Nanobody design against an Agaricaceae CENP-V/GFA domain-containing protein

The target is a CENP-V/GFA domain-containing protein from Agaricaceae: MSTKTELAEVRRGSCLCGAVRYEVQGDPIRFMTCHCINCRKATGTAFMSNGLFPRNVAQRFRLVSGQEKLKVFLDKGTTSGVPLSRHFCRECGSNVVNVSKDPEKSKQYIAVAMGSLDDDMHWLPTGQFFPEQKRHWVVGIHMAEAKPT

The starting nanobody, numbered sequentially along its chain: QVQLQESGGGLVQAGESLRLSCAASGGTSSLFEMGWFRQAPGKEREFVASIELRDGTTYAMDFVKGRFTISRDNSKNTLYLQMNSLKPEDTAVYYCAANRNVPGSTDPSDYTYWGQGTQVTVSS

Predicted structure:
Amino acid sequence: MSTKTELAEVRRGSCLCGAVRYEVQGDPIRFMTCHCINCRKATGTAFMSNGLFPRNVAQRFRLVSGQEKLKVFLDKGTTSGVPLSRHFCRECGSNVVNVSKDPEKSKQYIAVAMGSLDDDMHWLPTGQFFPEQKRHWVVGIHMAEAKPT
Amino acid sequence: QVQLQESGGGLVQAGESLRLSCAASGGTSSLFEMGWFRQAPGKEREFVASIELRDGTTYAMDFVKGRFTISRDNSKNTLYLQMNSLKPEDTAVYYCAANRNVPGSTDPSDYTYWGQGTQVTVSS
């Protein structure tokens, strides 16, 4: 392992049952919580955590295994009005990644469900989507400070 | 494992049409997206158009919008590129490619499988 500093760090993620496995390279462009009704319903939780990883040359998302187990639900009823492809494991139900149907967004990034990362992560959320839809009992999310990391 | 074979290339005059085909075989059930790239002499391989296999969504570059149409025949595992109103600038080797990652990328490095290419030459 002589030249590790030349490559972005690879982190691994998976669904609950382990059938779907993926890797991400480098840091997310943005780490956001989303409090919209659809994200709450899709995950069964108070909010969804999203890591937006770039799709350019240096950083990317890659499915390692379980492609045939990954099912898609096309969510046309989003708060933003832009449809979202929600990818989840058909065996255990875990959300893994989401892709916007806006071509400008889907070319720039892919949204990883951050709860599916296996490797340790040190990032903090930098913002919240749709905070006006937040459950009143969700308080004190540790957010990143507004300065470069 | 997945194998892609292009056909339908050739020599045509400006303004004419060609239809490229790509037959896919092997473990295609793991694929998310198929598409076409092209490479002109002395240039880098560039994205032309793609289709998501699971919901039929298509993507196309602006320079081909309205002229090229991507489609597929699920019963034959065949991808098509209908190229109308061809221009000399469309001269290139056209490659079929398939993506095992989540769709929506135009980056060649996200495409796992590649055909050998078919030459399209458009004369004026």

All structures and effects on binding described here are computed, not measured.

The first mutant is Thr106→Ser, in CDR3, where the threonine rests against target Lys107. The substitution is predicted to be neutral and is not kept. Serine only grazes the lysine, suggesting that this contact contributes little.

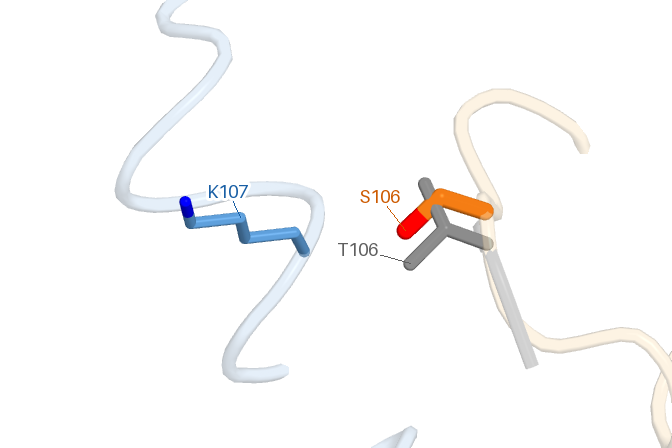
Thr106→Ser beside target Lys107, with the old side chain gray, the new one orange and target residues blue. Throughout, dashed lines are the polar contacts of just the one model drawn; the discussion ignores those that don't recur across predictions.

Val102→Asp changes a CDR3 residue that nestles among target Phe61, His87, Val97, Val99 and Ile110 and hydrogen-bonds through its backbone to target Arg55. The modelled interface deteriorates sharply. No reliable binding arrangement emerges, probably because a charge is costly to bury in this largely hydrophobic patch.

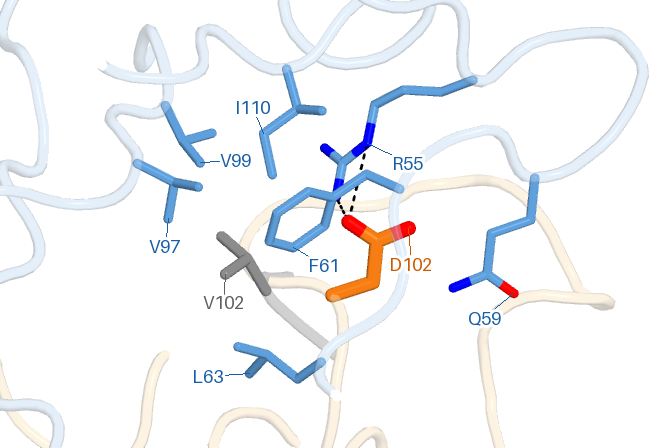
Val102→Asp with target residues including Phe61, Val97, Val99 and Ile110.

Asp107→Glu lengthens a CDR3 side chain that just brushes target Arg55, Asn56 and Val57. This is expected to hurt. The nanobody's placement becomes uncertain, which such faint contacts do not explain.

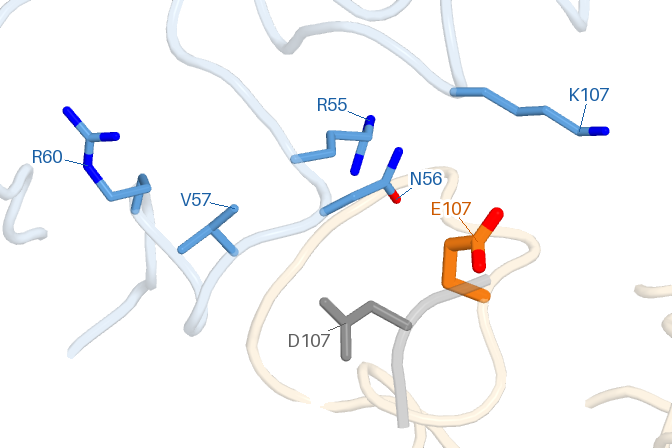
Asp107→Glu near target Arg55, Asn56 and Val57.

In CDR1, Phe32→Leu replaces a ring lying against target Leu63, Gln67 and Leu70. The modelled interface improves, making this the best design so far. Leucine touches only Leu63, but binder Asp55 gains a hydrogen bond to target Ser85, and binder Asn101 a backbone-to-backbone bond with Leu63. Binder Val102 exchanges its contacts with target Arg55 and Val99 for Arg62. The smaller side chain may let the neighbouring loops settle better.

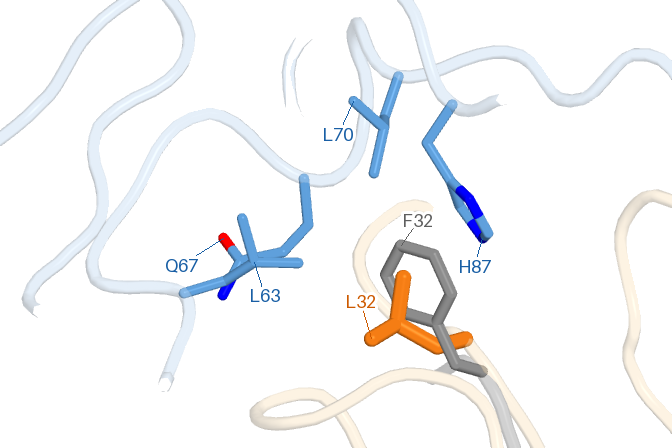
Phe32→Leu with target Leu63, Gln67, Leu70 and His87.

Thr57→Trp alters a CDR2 residue that leans on target Lys101. The mutant is predicted to bind much more tightly, and the tryptophan is carried forward with Leu32. Its ring retains Lys101 and also reaches target Leu74 and Pro83, likely covering nonpolar surface that threonine is too small to span.

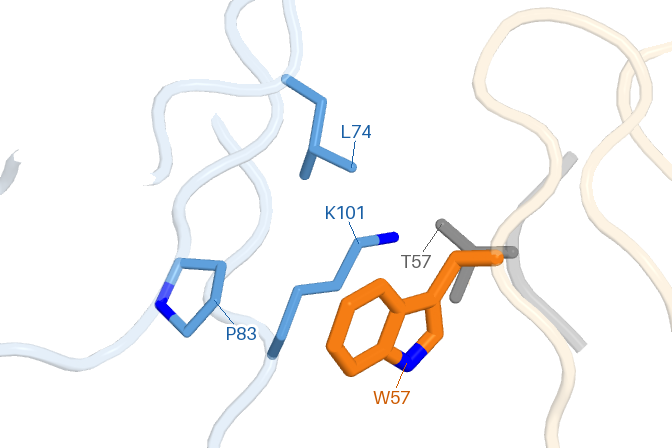
Thr57→Trp with target Leu74, Pro83 and Lys101.

Arg54→Leu/Asp55→Glu/Trp57→Tyr/Tyr59→Arg rewrites much of CDR2. Arg54 hydrogen-bonds to the backbone of target Gln67 and Leu70. Asp55 touches target Val72 and Leu74, bonds to Ser85 and forms a salt bridge with Lys101. Trp57 covers target Leu74, Pro83 and Lys101, while Tyr59 skims Val99 and Lys101. The combination is predicted to be strongly deleterious. It yields no dependable complex, and no single substitution can be blamed.

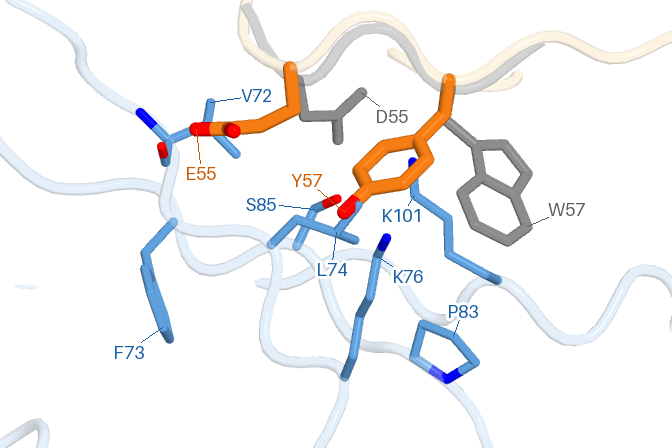
Asp55→Glu and Trp57→Tyr, laid onto the earlier design's pose, near target Val72, Leu74, Pro83, Ser85 and Lys101.

Ser29→Tyr enlarges a CDR1 residue in glancing contact with target Glu68. Predicted binding is essentially unchanged, so serine stays. The ring does lie against Glu68, but covering this charged helix residue apparently adds little.

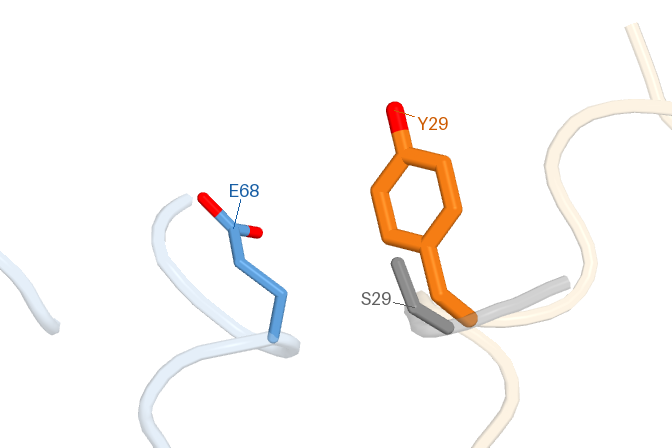
Ser29→Tyr beside target Glu68.

Tyr59→Ser removes the CDR2 ring that skims target Val99 and Lys101. The effect is predicted to be neutral, and tyrosine is retained. Serine makes no lasting contact and binder Trp57 loses target Pro83, so both contacts seem dispensable in this design.

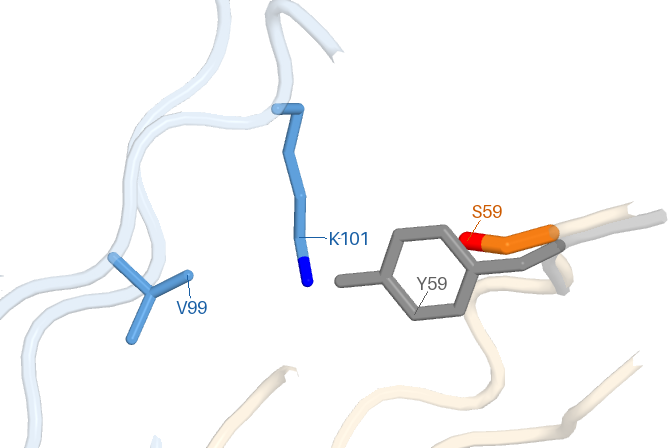
Tyr59→Ser near target Val99 and Lys101.

Asp55→Phe/Trp57→Glu/Gly104→Gln/Ser105→Tyr changes the two CDR2 residues holding target Leu74 and Lys101, plus two CDR3 residues lightly touching target Arg55. This is expected to hurt badly. The model finds no convincing placement. Losing the salt bridge and the tryptophan's surface is a plausible cause, though the substitutions cannot be separated.

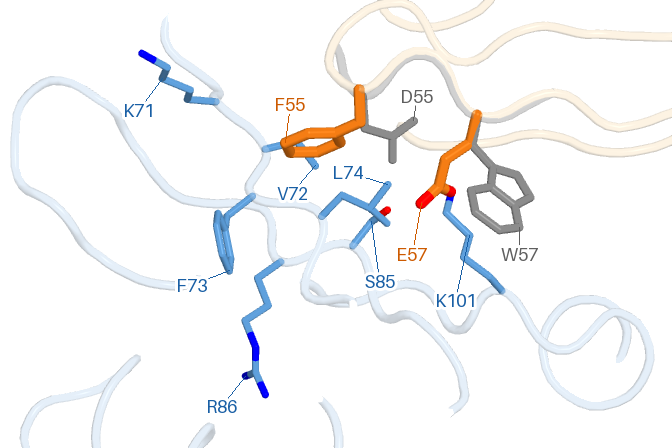
Asp55→Phe and Trp57→Glu, laid onto the earlier design's pose, near target Val72, Leu74, Ser85 and Lys101.

Pro103→Val concerns a CDR3 residue now seated against target Phe61, Leu63, His87 and Ile110, with a backbone bond to target Arg55. The modelled interface deteriorates greatly. Valine keeps the bond but trades that whole patch for target Val99. Proline's rigid ring probably both fits the patch and shapes the loop.

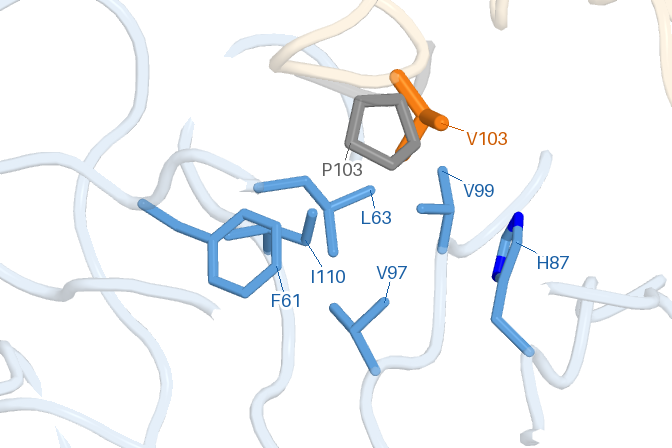
Pro103→Val with target Phe61, Leu63, His87, Val99 and Ile110.

Arg100→Thr shortens a CDR3 residue that hydrogen-bonds to target Gln67 through both backbone and side chain. The mutant is predicted to bind more weakly. Only the backbone bond survives; the lost bond may matter, or the branched threonine may suit the loop poorly.

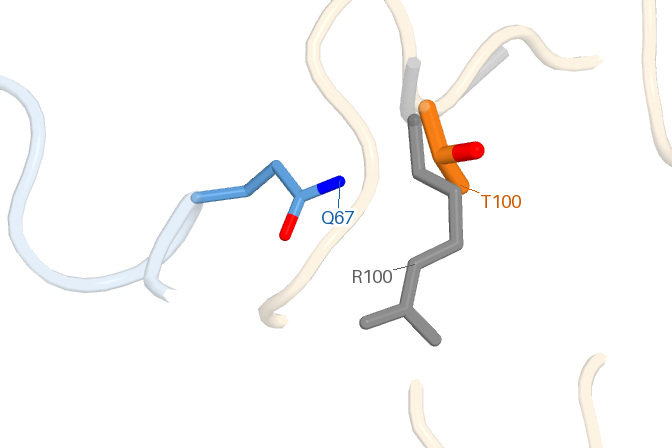
Arg100→Thr beside target Gln67.

Next is Asp55→Met/Asn101→Ile/Val102→Trp/Gly104→Gln. Asp55 bonds to target Ser85 and Lys101, Asn101 bonds to the backbone of target Leu63, Asn101 and Val102 both touch target Arg62, and Gly104 grazes target Arg55. Together the substitutions are predicted to be highly deleterious. No trustworthy arrangement results. Lost polar bonds or added bulk in CDR3 could each be responsible.

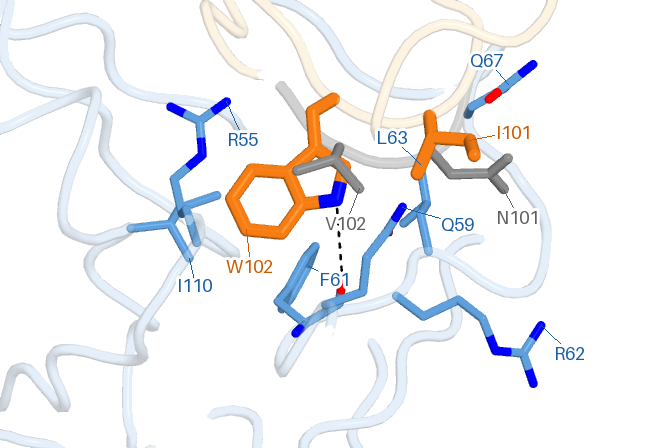
Val102→Trp and Asn101→Ile with target residues including Arg55, Phe61, Arg62 and Leu63.

Arg54→Gln/Arg100→Asn/Asn101→Met/Asp110→Ala spans CDR2 and CDR3. Arg54 bonds to the backbone of target Gln67 and Leu70 and touches Val72. Arg100 engages target Gln67, Asn101 engages target Arg62 and Leu63, and Asp110 has no persistent contact. The set is predicted to be beneficial and becomes the best design so far. Gln54 bonds to the backbone of target Leu70 and Val72 and lies along Lys71 and Val72, as suits an amide that can both donate and accept hydrogen bonds. Asn100 and Met101 keep only their backbone bonds, so the side-chain bond to Gln67 is not essential here. Ala110 stays clear of the target, while binder Gly104 and Ser105 gain bonds to target Arg55. The credit belongs to the set as a whole.

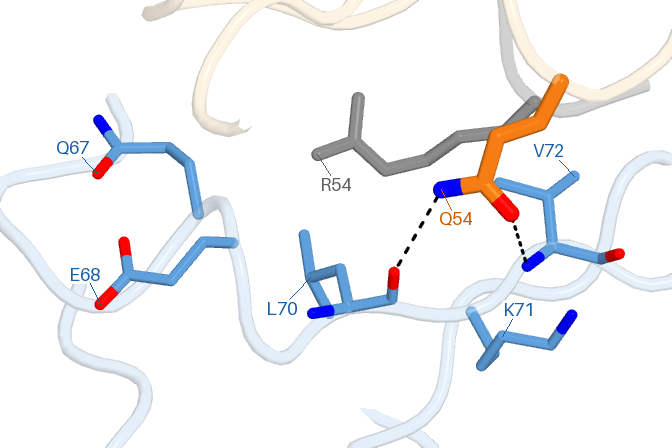
Arg54→Gln with target Gln67, Leu70, Lys71 and Val72.

Val102→Ile adds one carbon to a residue now touching target Arg55, Phe61 and Ile110. Much weaker binding is predicted. Isoleucine reaches more of the hydrophobic patch, including target Leu63, His87 and Val97, but binder Leu32 loses Leu63 and binder Asp55 loses target Leu74 and Ser85. The extra bulk seems to displace the other loops, so this site appears selective for size as well as polarity.

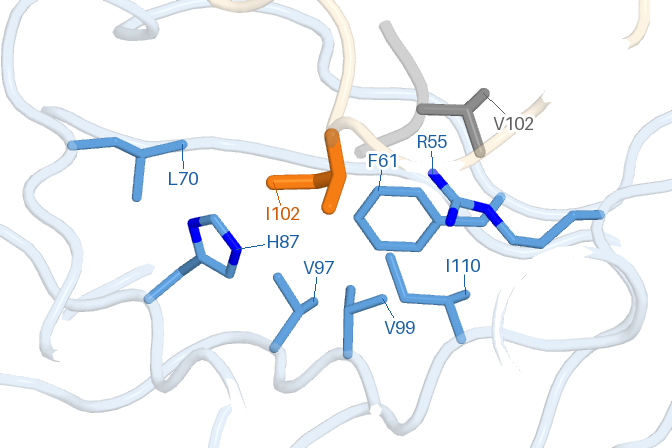
Val102→Ile with target residues including Arg55, Phe61, His87, Val97 and Ile110.

Ser105→Glu replaces a CDR3 residue that rests against target Arg55 and hydrogen-bonds to its backbone. The substitution is expected to hurt. Glutamate forms a salt bridge with Arg55, but binder Thr106 and Asp107 lose their hold on target Asn56. The new bridge, along with small gains elsewhere, apparently fails to compensate.

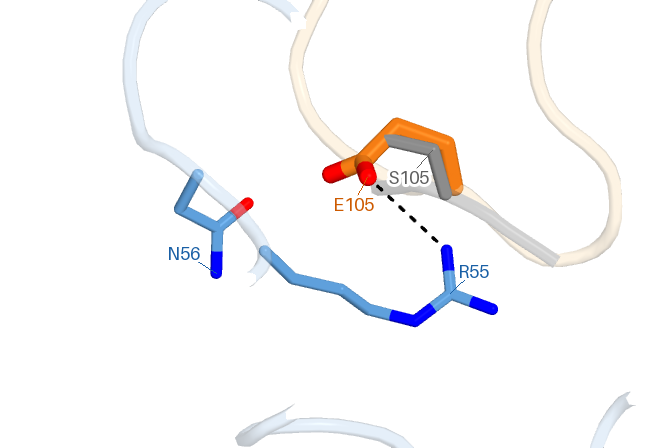
Ser105→Glu with target Arg55 and Asn56.

Gly104→Leu adds a side chain where the CDR3 backbone bonds to target Arg55. The modelled interface deteriorates. Leucine keeps that bond and touches target Arg55 and Val99, yet binder Pro103 loses target Leu63, and the hydrogen bonds from binder Ser105 to Arg55 and Tyr59 to target Lys101 disappear. The loop probably benefits from glycine's small size or flexibility.

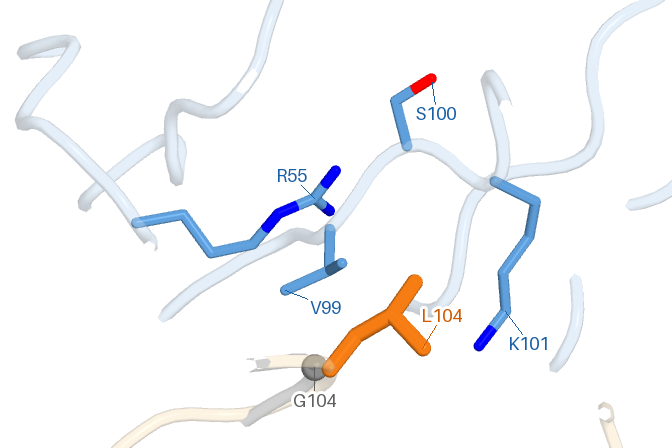
Gly104→Leu near target Arg55, Val99 and Lys101.

The best design overall carries Phe32→Leu/Arg54→Gln/Thr57→Trp/Arg100→Asn/Asn101→Met/Asp110→Ala. It has a confidently modelled interface and is predicted to bind much more tightly than the starting nanobody.

Its sequence is: QVQLQESGGGLVQAGESLRLSCAASGGTSSLLEMGWFRQAPGKEREFVASIELQDGWTYAMDFVKGRFTISRDNSKNTLYLQMNSLKPEDTAVYYCAANNMVPGSTDPSAYTYWGQGTQVTVSS

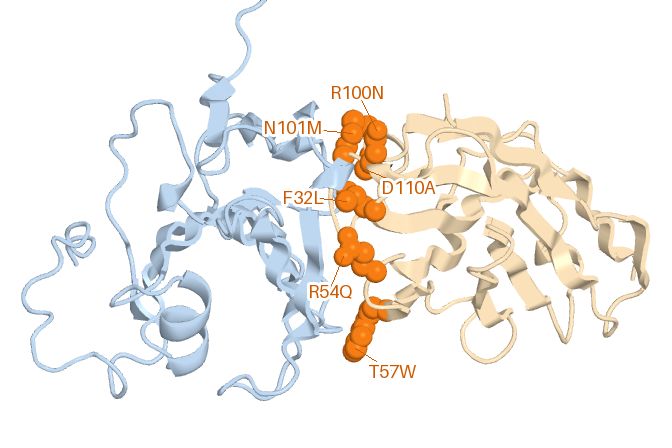
The final complex, with the target pale blue, the binder pale orange and side chains that differ from the start shown as orange spheres.

The predictions favor a compact CDR3 tip, Val102 and Pro103, on the largely hydrophobic target patch of Phe61, Leu63, His87 and Ile110, with leucine rather than phenylalanine alongside at binder position 32. Small Gly104 and Ser105 bond to target Arg55, Thr106 and Asp107 meet target Asn56, and binder positions 100 and 101 use their backbones to hold target Gln67 and Leu63. In CDR2, the favored arrangement surrounds target Lys101 with acidic Glu52 and Asp55 and a large aromatic at 57. Gln54 pairs with the target backbone at Leu70 and Val72, though neither it nor the acids were tested alone.

The predictions argue against charge or extra bulk at binder position 102, valine at 103, leucine at 104, glutamate at 105 or 107, threonine at 100, and replacing Asp55 and Trp57 together. The substitutions tried at 29, 59 and 106 matter little. A new contact is not expected to help if it costs the neighbouring residues theirs.